Client: The target is a bacterial protein listed as colicin, with this sequence: MKSIPHWLRIWIQSALIGEIYPSIRAIAVKFTDSKEFTLRYYLEKEPTDFDRESCSMVMTEILANTSSKEEIKKVKEECFFSDKLLRDIDVLDGLVFARREYEIEK

The starting nanobody, numbered sequentially along its chain, is: QLQLVESGGGLVQAGGSLRLSCTASGSYNSIGWFRQGPGKEREFVAVINWRTGNTYYVDSVKGRFTISRDNAKNTLYLQMNSLKSEDTAVYYCAALGRISLRSKMYWGKGTRVTVSS

The two are predicted to dock like this:
Amino acid sequence: MKSIPHWLRIWIQSALIGEIYPSIRAIAVKFTDSKEFTLRYYLEKEPTDFDRESCSMVMTEILANTSSKEEIKKVKEECFFSDKLLRDIDVLDGLVFARREYEIEK
Amino acid sequence: QLQLVESGGGLVQAGGSLRLSCTASGSYNSIGWFRQGPGKEREFVAVINWRTGNTYYVDSVKGRFTISRDNAKNTLYLQMNSLKSEDTAVYYCAALGRISLRSKMYWGKGTRVTVSS
Repeated sequence: MKSIPHWLRIWIQSALIGEIYPSIRAIAVKFTDSKEFTLRYYLEKEPTDFDRESCSMVMTEILANTSSKEEIKKVKEECFFSDKLLRDIDVLDGLVFARREYEIEK
Repeated sequence: QLQLVESGGGLVQAGGSLRLSCTASGSYNSIGWFRQGPGKEREFVAVINWRTGNTYYVDSVKGRFTISRDNAKNTLYLQMNSLKSEDTAVYYCAALGRISLRSKMYWGKGTRVTVSS
């Protein structure tokens, strides 16, 4: 299992300050050996243009903060509606945000 | 309030070059270029961090495109060399500013680039 590099986790957390809004259920990230970075929003409703722009804004801030020694070769922005329990979503390489949800295990 | 105006788009042959300009008024943390090809989603192209001068390019344009700025003129440039048909798109200048604790993205109206074979 590969972890997200510490330098990238710092920029992700910095970019998310003030950018979380109620319909975001979780945000998952993936960073591959080939330097492909994925930012995935799990939303409680069908994604709108607002949601897609919000994801792009966070991605842009992450990329703008990288140094010449911190390489991301490709980026992918994903916005998905999900009605699954959070324990059942695909967390990729891990969650950087999870909304507190009132759910009881069945 | 941040306002962005792009210019320099046009028709160019494959292998050719084109220079886009974006005049920005106001302040921003970073500024860059996005593009949207026919029937495609808007995609990131390049960004420059205002404070550090750090640049980042999407891999498909690296080595061919150069982002630069002239702070005295409040102008962002995108020099596009070795153009390919897949570079055909509307190019948007975009700036990322902060309002209080959150970010806001400001968009220009776009300038069209067509690369003919």

How does it sit?

Consultant: Every structure and effect here is computed, and none is measured. The nanobody lies across a target helix running from E53 to N65. From CDR3, L96 and M105 cover the target's M57, while S103 hydrogen-bonds to its E19 and E61. The binder's F34, F44 and V47 rest against the patch formed by target T60, L63 and A64. In and beside CDR2, N49, N54 and Y56 hydrogen-bond to the target backbone at A64, T66 and I72, respectively.

Client: What does the mutant R98N/M105I do?

Consultant: It is predicted to bind more weakly than the start. In CDR3, R98 only grazes the target's I17 and E61, while M105 lies against its M57 and T60. The mutant has no reliable pose, so neither substitution can be singled out.

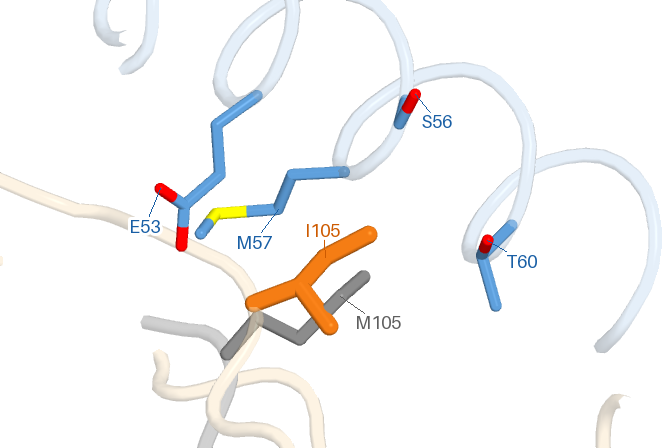
M105I near target E53, S56, M57 and T60, with the old side chain gray, the new one orange and target residues blue. Here and below, any dashes link polar atoms that lie close in one sampled model; the text goes by what most predictions agree on, which may be fewer bonds.

Client: And V47Y/S103N?

Consultant: Predicted binding is far weaker, with no dependable placement. Tyrosine may crowd the spot where V47 meets the target's L63 and A64, and asparagine may disturb the hydrogen bonds of S103.

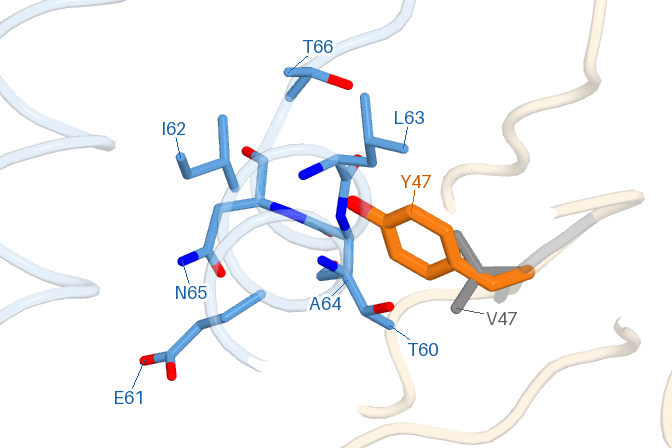
V47Y laid onto the earlier design's pose, near target L63 and A64.

Client: What about Y56A/R98Y?

Consultant: This mutant is predicted to bind more weakly, and its pose is uncertain. Alanine removes the ring that lies against the target's L63 and I72, a plausible cost, though R98Y may contribute.

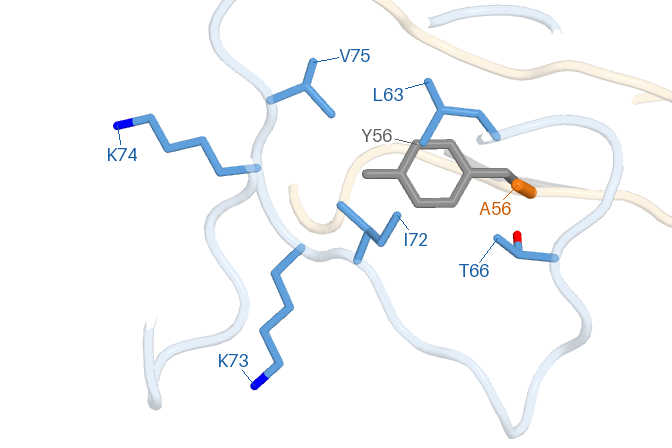
Y56A with target L63, T66 and I72.

Client: Y56Q on its own?

Consultant: It is predicted to bind about as tightly as the start. Glutamine keeps contact with the target's L63 and exchanges I72 for hydrogen bonds to T66 and the E70 backbone, while the binder's N54 settles against target T66. These gains seem to offset the lost ring, but Y56 stays.

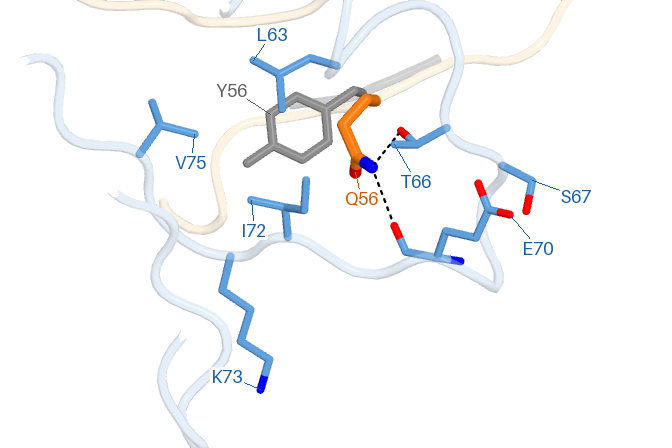
Y56Q among target L63, T66, E70 and I72.

Client: How does Y56I compare?

Consultant: Weaker binding than the start is predicted, without a trustworthy pose. Isoleucine is hydrophobic but lacks the reach and polar tip of tyrosine or glutamine, which may be what this position needs.

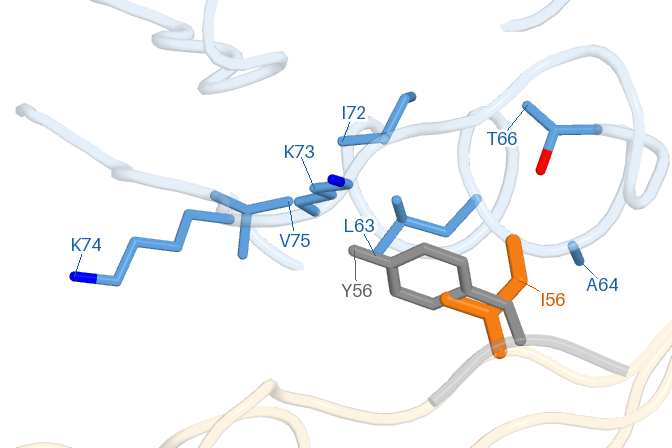
Y56I beside target L63, A64 and I72.

Client: What happens with N54Y/L96Y/R102K?

Consultant: It is expected to bind more weakly. N54 bonds to the target's T66 backbone and L96 fits against its M57 and E61, so either site might be too cramped for a ring. R102 merely brushes target G18 and E19. With no settled pose, the cause remains open.

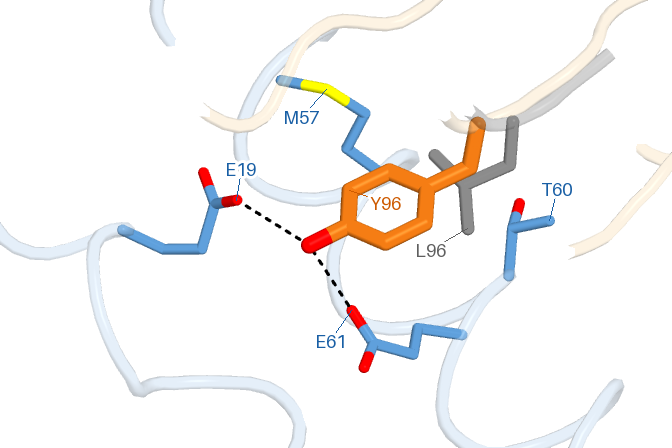
L96Y with target E19, M57, T60 and E61.

Client: And S103L?

Consultant: That mutant is predicted to bind far more tightly, and becomes the best design so far. Leucine gives up the hydrogen bond to the target's E61 but keeps the backbone bond to E19, and nestles among target E19, M57, V58 and E61. It probably fills a hollow that serine leaves empty, lined partly by the glutamates' carbon stems. The binder's R98 also gains hydrogen bonds to the target backbone at S14 and A15.

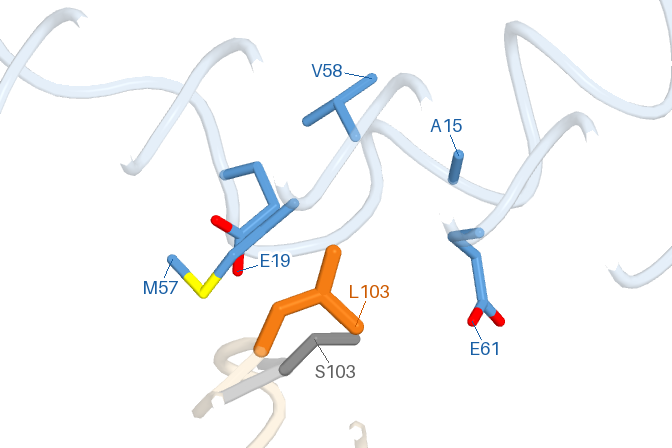
S103L among target A15, E19, M57, V58 and E61.

Client: With L103 carried forward, what does N54Q/L101W/M105I do?

Consultant: It is predicted to bind more weakly. Q54 retains the bond to the target's T66 backbone, and W101, like the leucine before it, hardly reaches the target loop at I17 to E19. I105 keeps target M57 but trades T60 for E53. That exchange could matter, though no substitution is isolated.

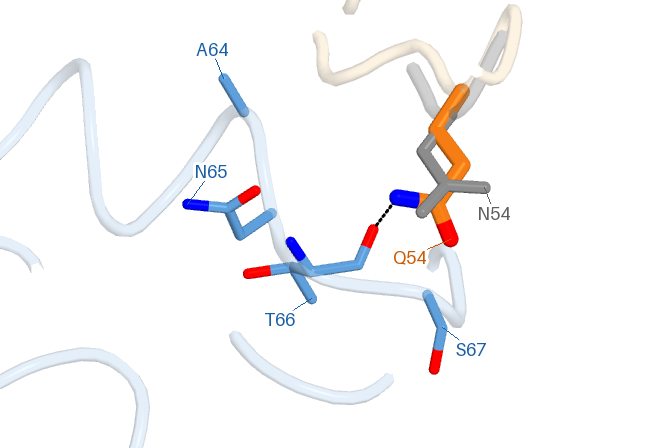
N54Q near target A64, N65, T66 and S67.

Client: What about N29V/S30P, in CDR1?

Consultant: The prediction is weaker binding. Neither original residue has much contact, yet the pose shifts. The binder's I31 and F34 gain contacts along the helix, while F44 loses target L63, N54 loses its bond to target T66, and Y56 stops resting on target I72. Proline may reshape the loop and move the whole nanobody.

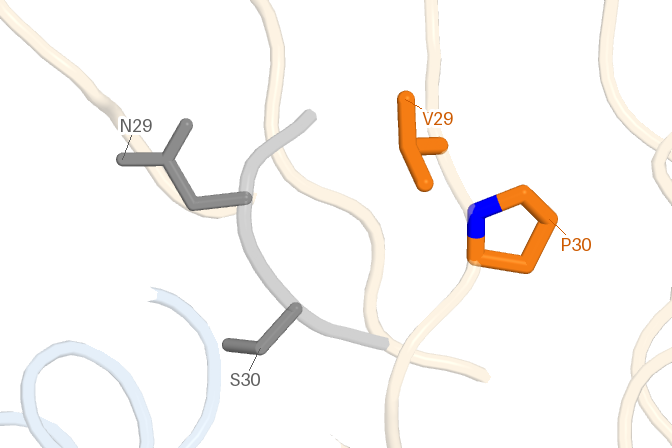
N29V/S30P, with the old binder laid onto the new pose.

Client: And S30I/N54E/Y56T?

Consultant: This one is predicted to bind far more weakly and cannot be placed reliably. Threonine is probably too short to replace Y56 against the target's L63 and I72, and glutamate cannot donate a side-chain hydrogen bond to its T66 backbone. The share of S30I is unclear.

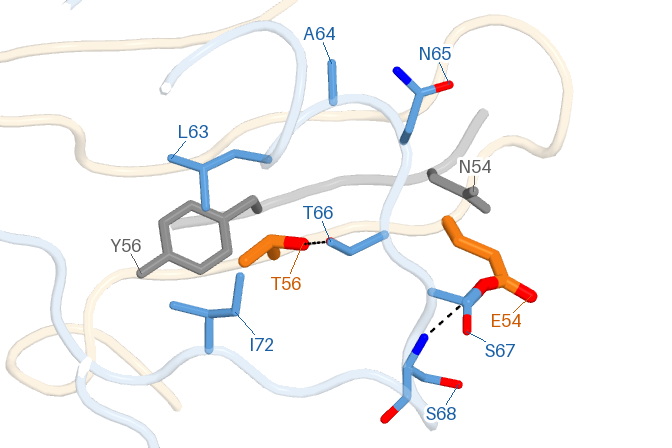
N54E/Y56T with target L63, T66, S67 and I72.

Client: How does N29S/L103K/K104R fare?

Consultant: Far weaker binding is predicted. K103 forms a salt bridge with the target's E61, but loses its M57 and V58 and the backbone bond to E19. The binder's R98 also loses its bonds to the target backbone. Contacts at binder positions 29 and 104 are unchanged, suggesting that a charge pair cannot replace leucine's hydrophobic fit.

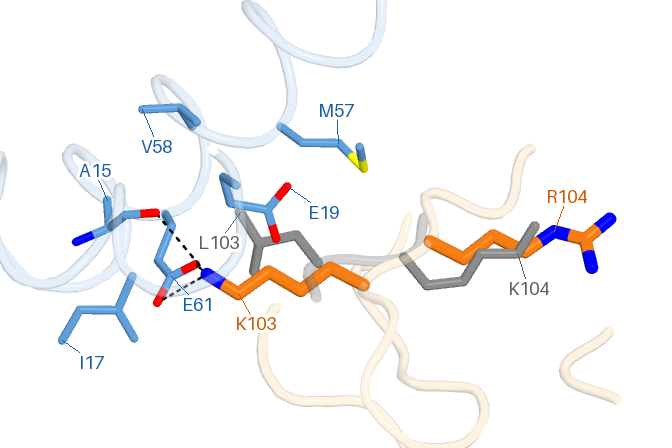
L103K/K104R near target E19, M57, V58 and E61.

Client: What of N54I/S100G/M105R?

Consultant: It is predicted to bind more tightly, making it the best design so far. R105 still lies along the target's M57, and adds a salt bridge to E53 and hydrogen bonds to S56 and T60. Arginine's long stem and charged tip appear well suited to that mixed surface. I54 touches target T66 without the backbone bond, G100 makes no lasting contact, and the binder's N29 gains a bond to target E61. R105 is the likeliest contributor, but the substitutions are not separated, and all carry forward.

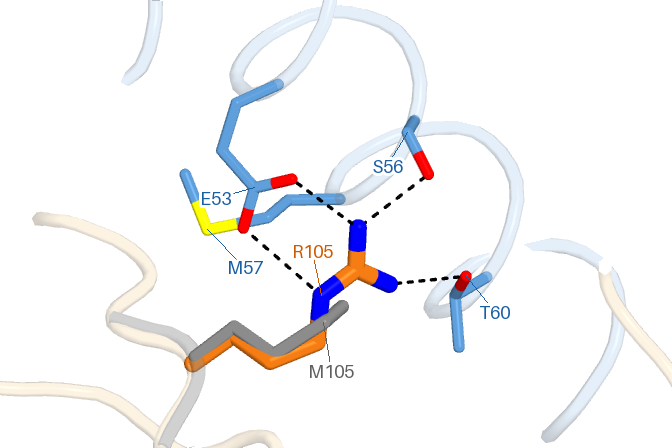
M105R beside target E53, S56, M57 and T60.

Client: From there, L96V/R98L/R105M?

Consultant: The mutant is expected to bind far more weakly, with no convincing pose. Valine shortens the side chain covering target M57, T60 and E61. Leucine lacks the donors R98 offers the target backbone at S14, A15 and I17, and methionine cannot form a salt bridge to its E53. Any of these could hurt.

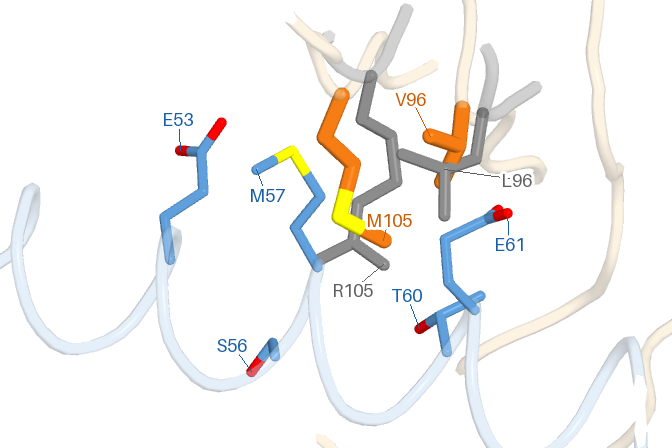
L96V/R105M with target E53, M57, T60 and E61.

Client: And the single substitution Y56L?

Consultant: It is predicted to bind far more weakly. Leucine still meets the target's L63, but loses both the packing and the backbone bond at I72. Elsewhere, binder D59 gains contact with target K73, and R98 loses its bond to target A15. Covering L63 alone appears insufficient.

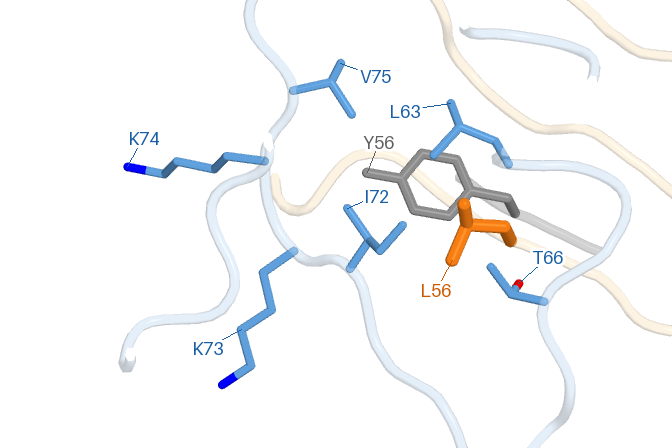
Y56L near target L63, I72 and K73.

Client: What does W50A/K104Y/R105Q give?

Consultant: Much weaker predicted binding, and an unresolved pose. Glutamine removes the charge that pairs R105 with the target's E53. The binder's W50 and K104 have little or no target contact, but might support the shapes of their loops.

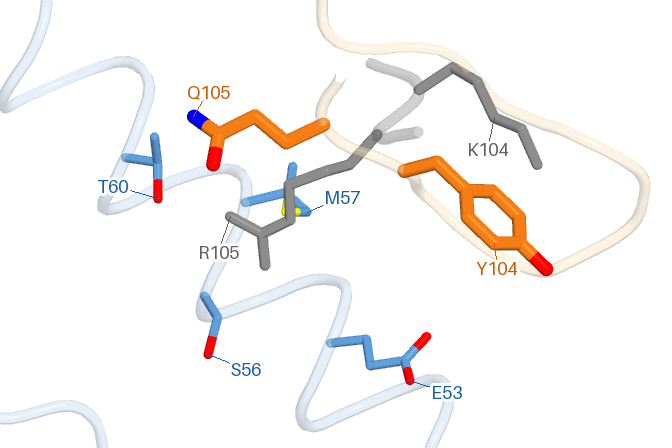
K104Y/R105Q beside target E53, S56, M57 and T60.

Client: How about L103V?

Consultant: This is predicted to bind far more weakly, again with no reliable placement. Valine is shorter and branches next to the backbone, so it probably cannot reach target M57 and V58 as leucine does.

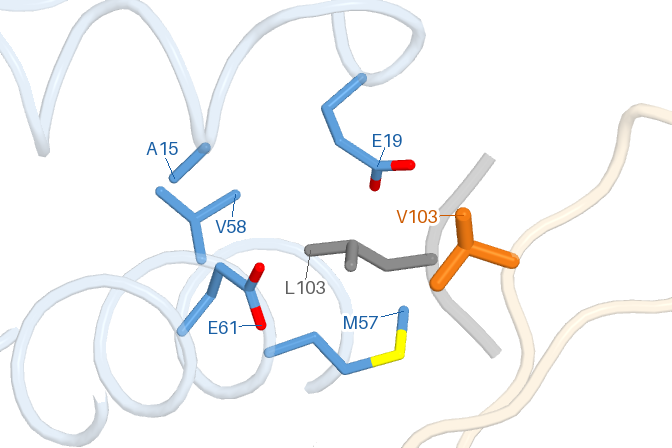
L103V laid onto the earlier design's pose, among target E19, M57, V58 and E61.

Client: And N49L/L103F?

Consultant: Binding is predicted to be far weaker, and the pose is uncertain. Leucine lacks the amide with which N49 can bond to the target's N65 and A64 backbone. Phenylalanine may overfill the hollow that holds L103, though the two effects cannot be told apart.

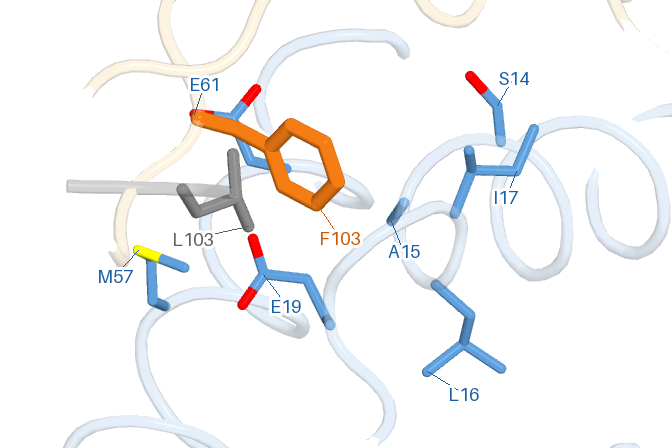
L103F near target A15, E19, M57 and E61.

Client: What happens with N29S/I54N?

Consultant: It is predicted to bind more tightly, and both substitutions are kept. Asparagine at 54 restores the hydrogen bond to the target's T66 backbone. S29 only skims target E61, where N29 has a hydrogen bond, and the salt bridge from binder K62 to target E71 disappears. The restored bond plausibly outweighs these losses, though its effect is not isolated.

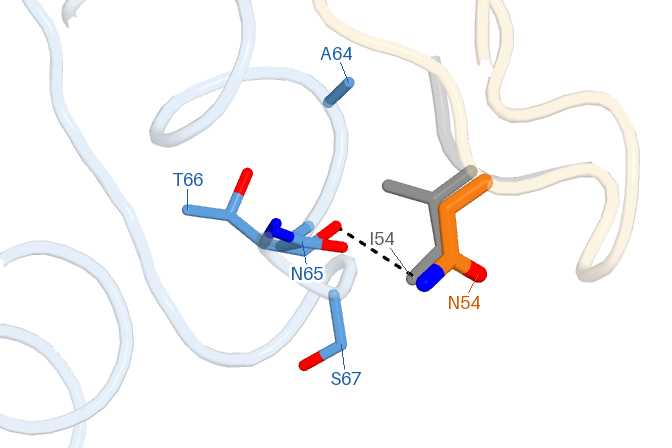
I54N with target A64, N65, T66 and S67.

Client: Which design is best overall?

Consultant: That last mutant, which differs from the start by N29S/S100G/S103L/M105R. It is predicted to bind far more tightly than the start, with a confidently modelled interface. Its sequence is: QLQLVESGGGLVQAGGSLRLSCTASGSYSSIGWFRQGPGKEREFVAVINWRTGNTYYVDSVKGRFTISRDNAKNTLYLQMNSLKSEDTAVYYCAALGRIGLRLKRYWGKGTRVTVSS

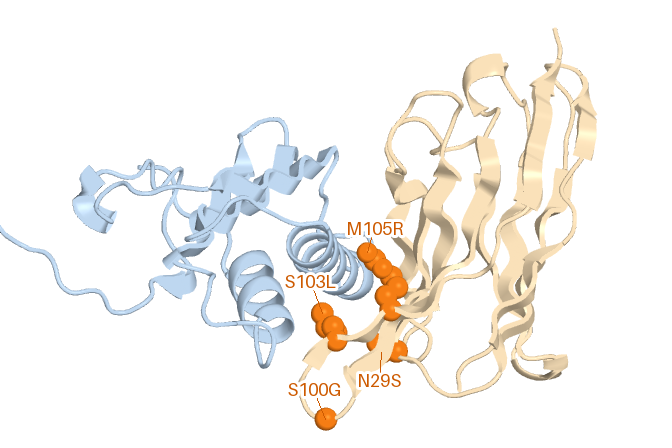
The final complex, with the target pale blue, the binder pale orange and side chains that differ from the start as orange spheres.

Client: So what does this target want from a binder?

Consultant: The predictions favor hydrophobic cover over the target helix, with polar bonds around it. The clearest preference is leucine at binder position 103, against target M57 and V58. Nearby, the best design has L96 over the helix, R98 bonded to the target backbone at S14, A15 and I17, and R105 and W107 engaging target E53.

At the helix's other end, F44 and V47 cover target L63 and A64, and N49 and N54 supply small amides for exposed target backbone. Position 56 appears to need reach and a polar tip, as in tyrosine or glutamine.

The predictions argue most directly against serine or valine at 103 and leucine or isoleucine at 56. Less directly, since they come with other substitutions, they disfavor lysine or phenylalanine at 103, tyrosine at 47 or 96, proline at 30, and removing the arginines at 98 and 105.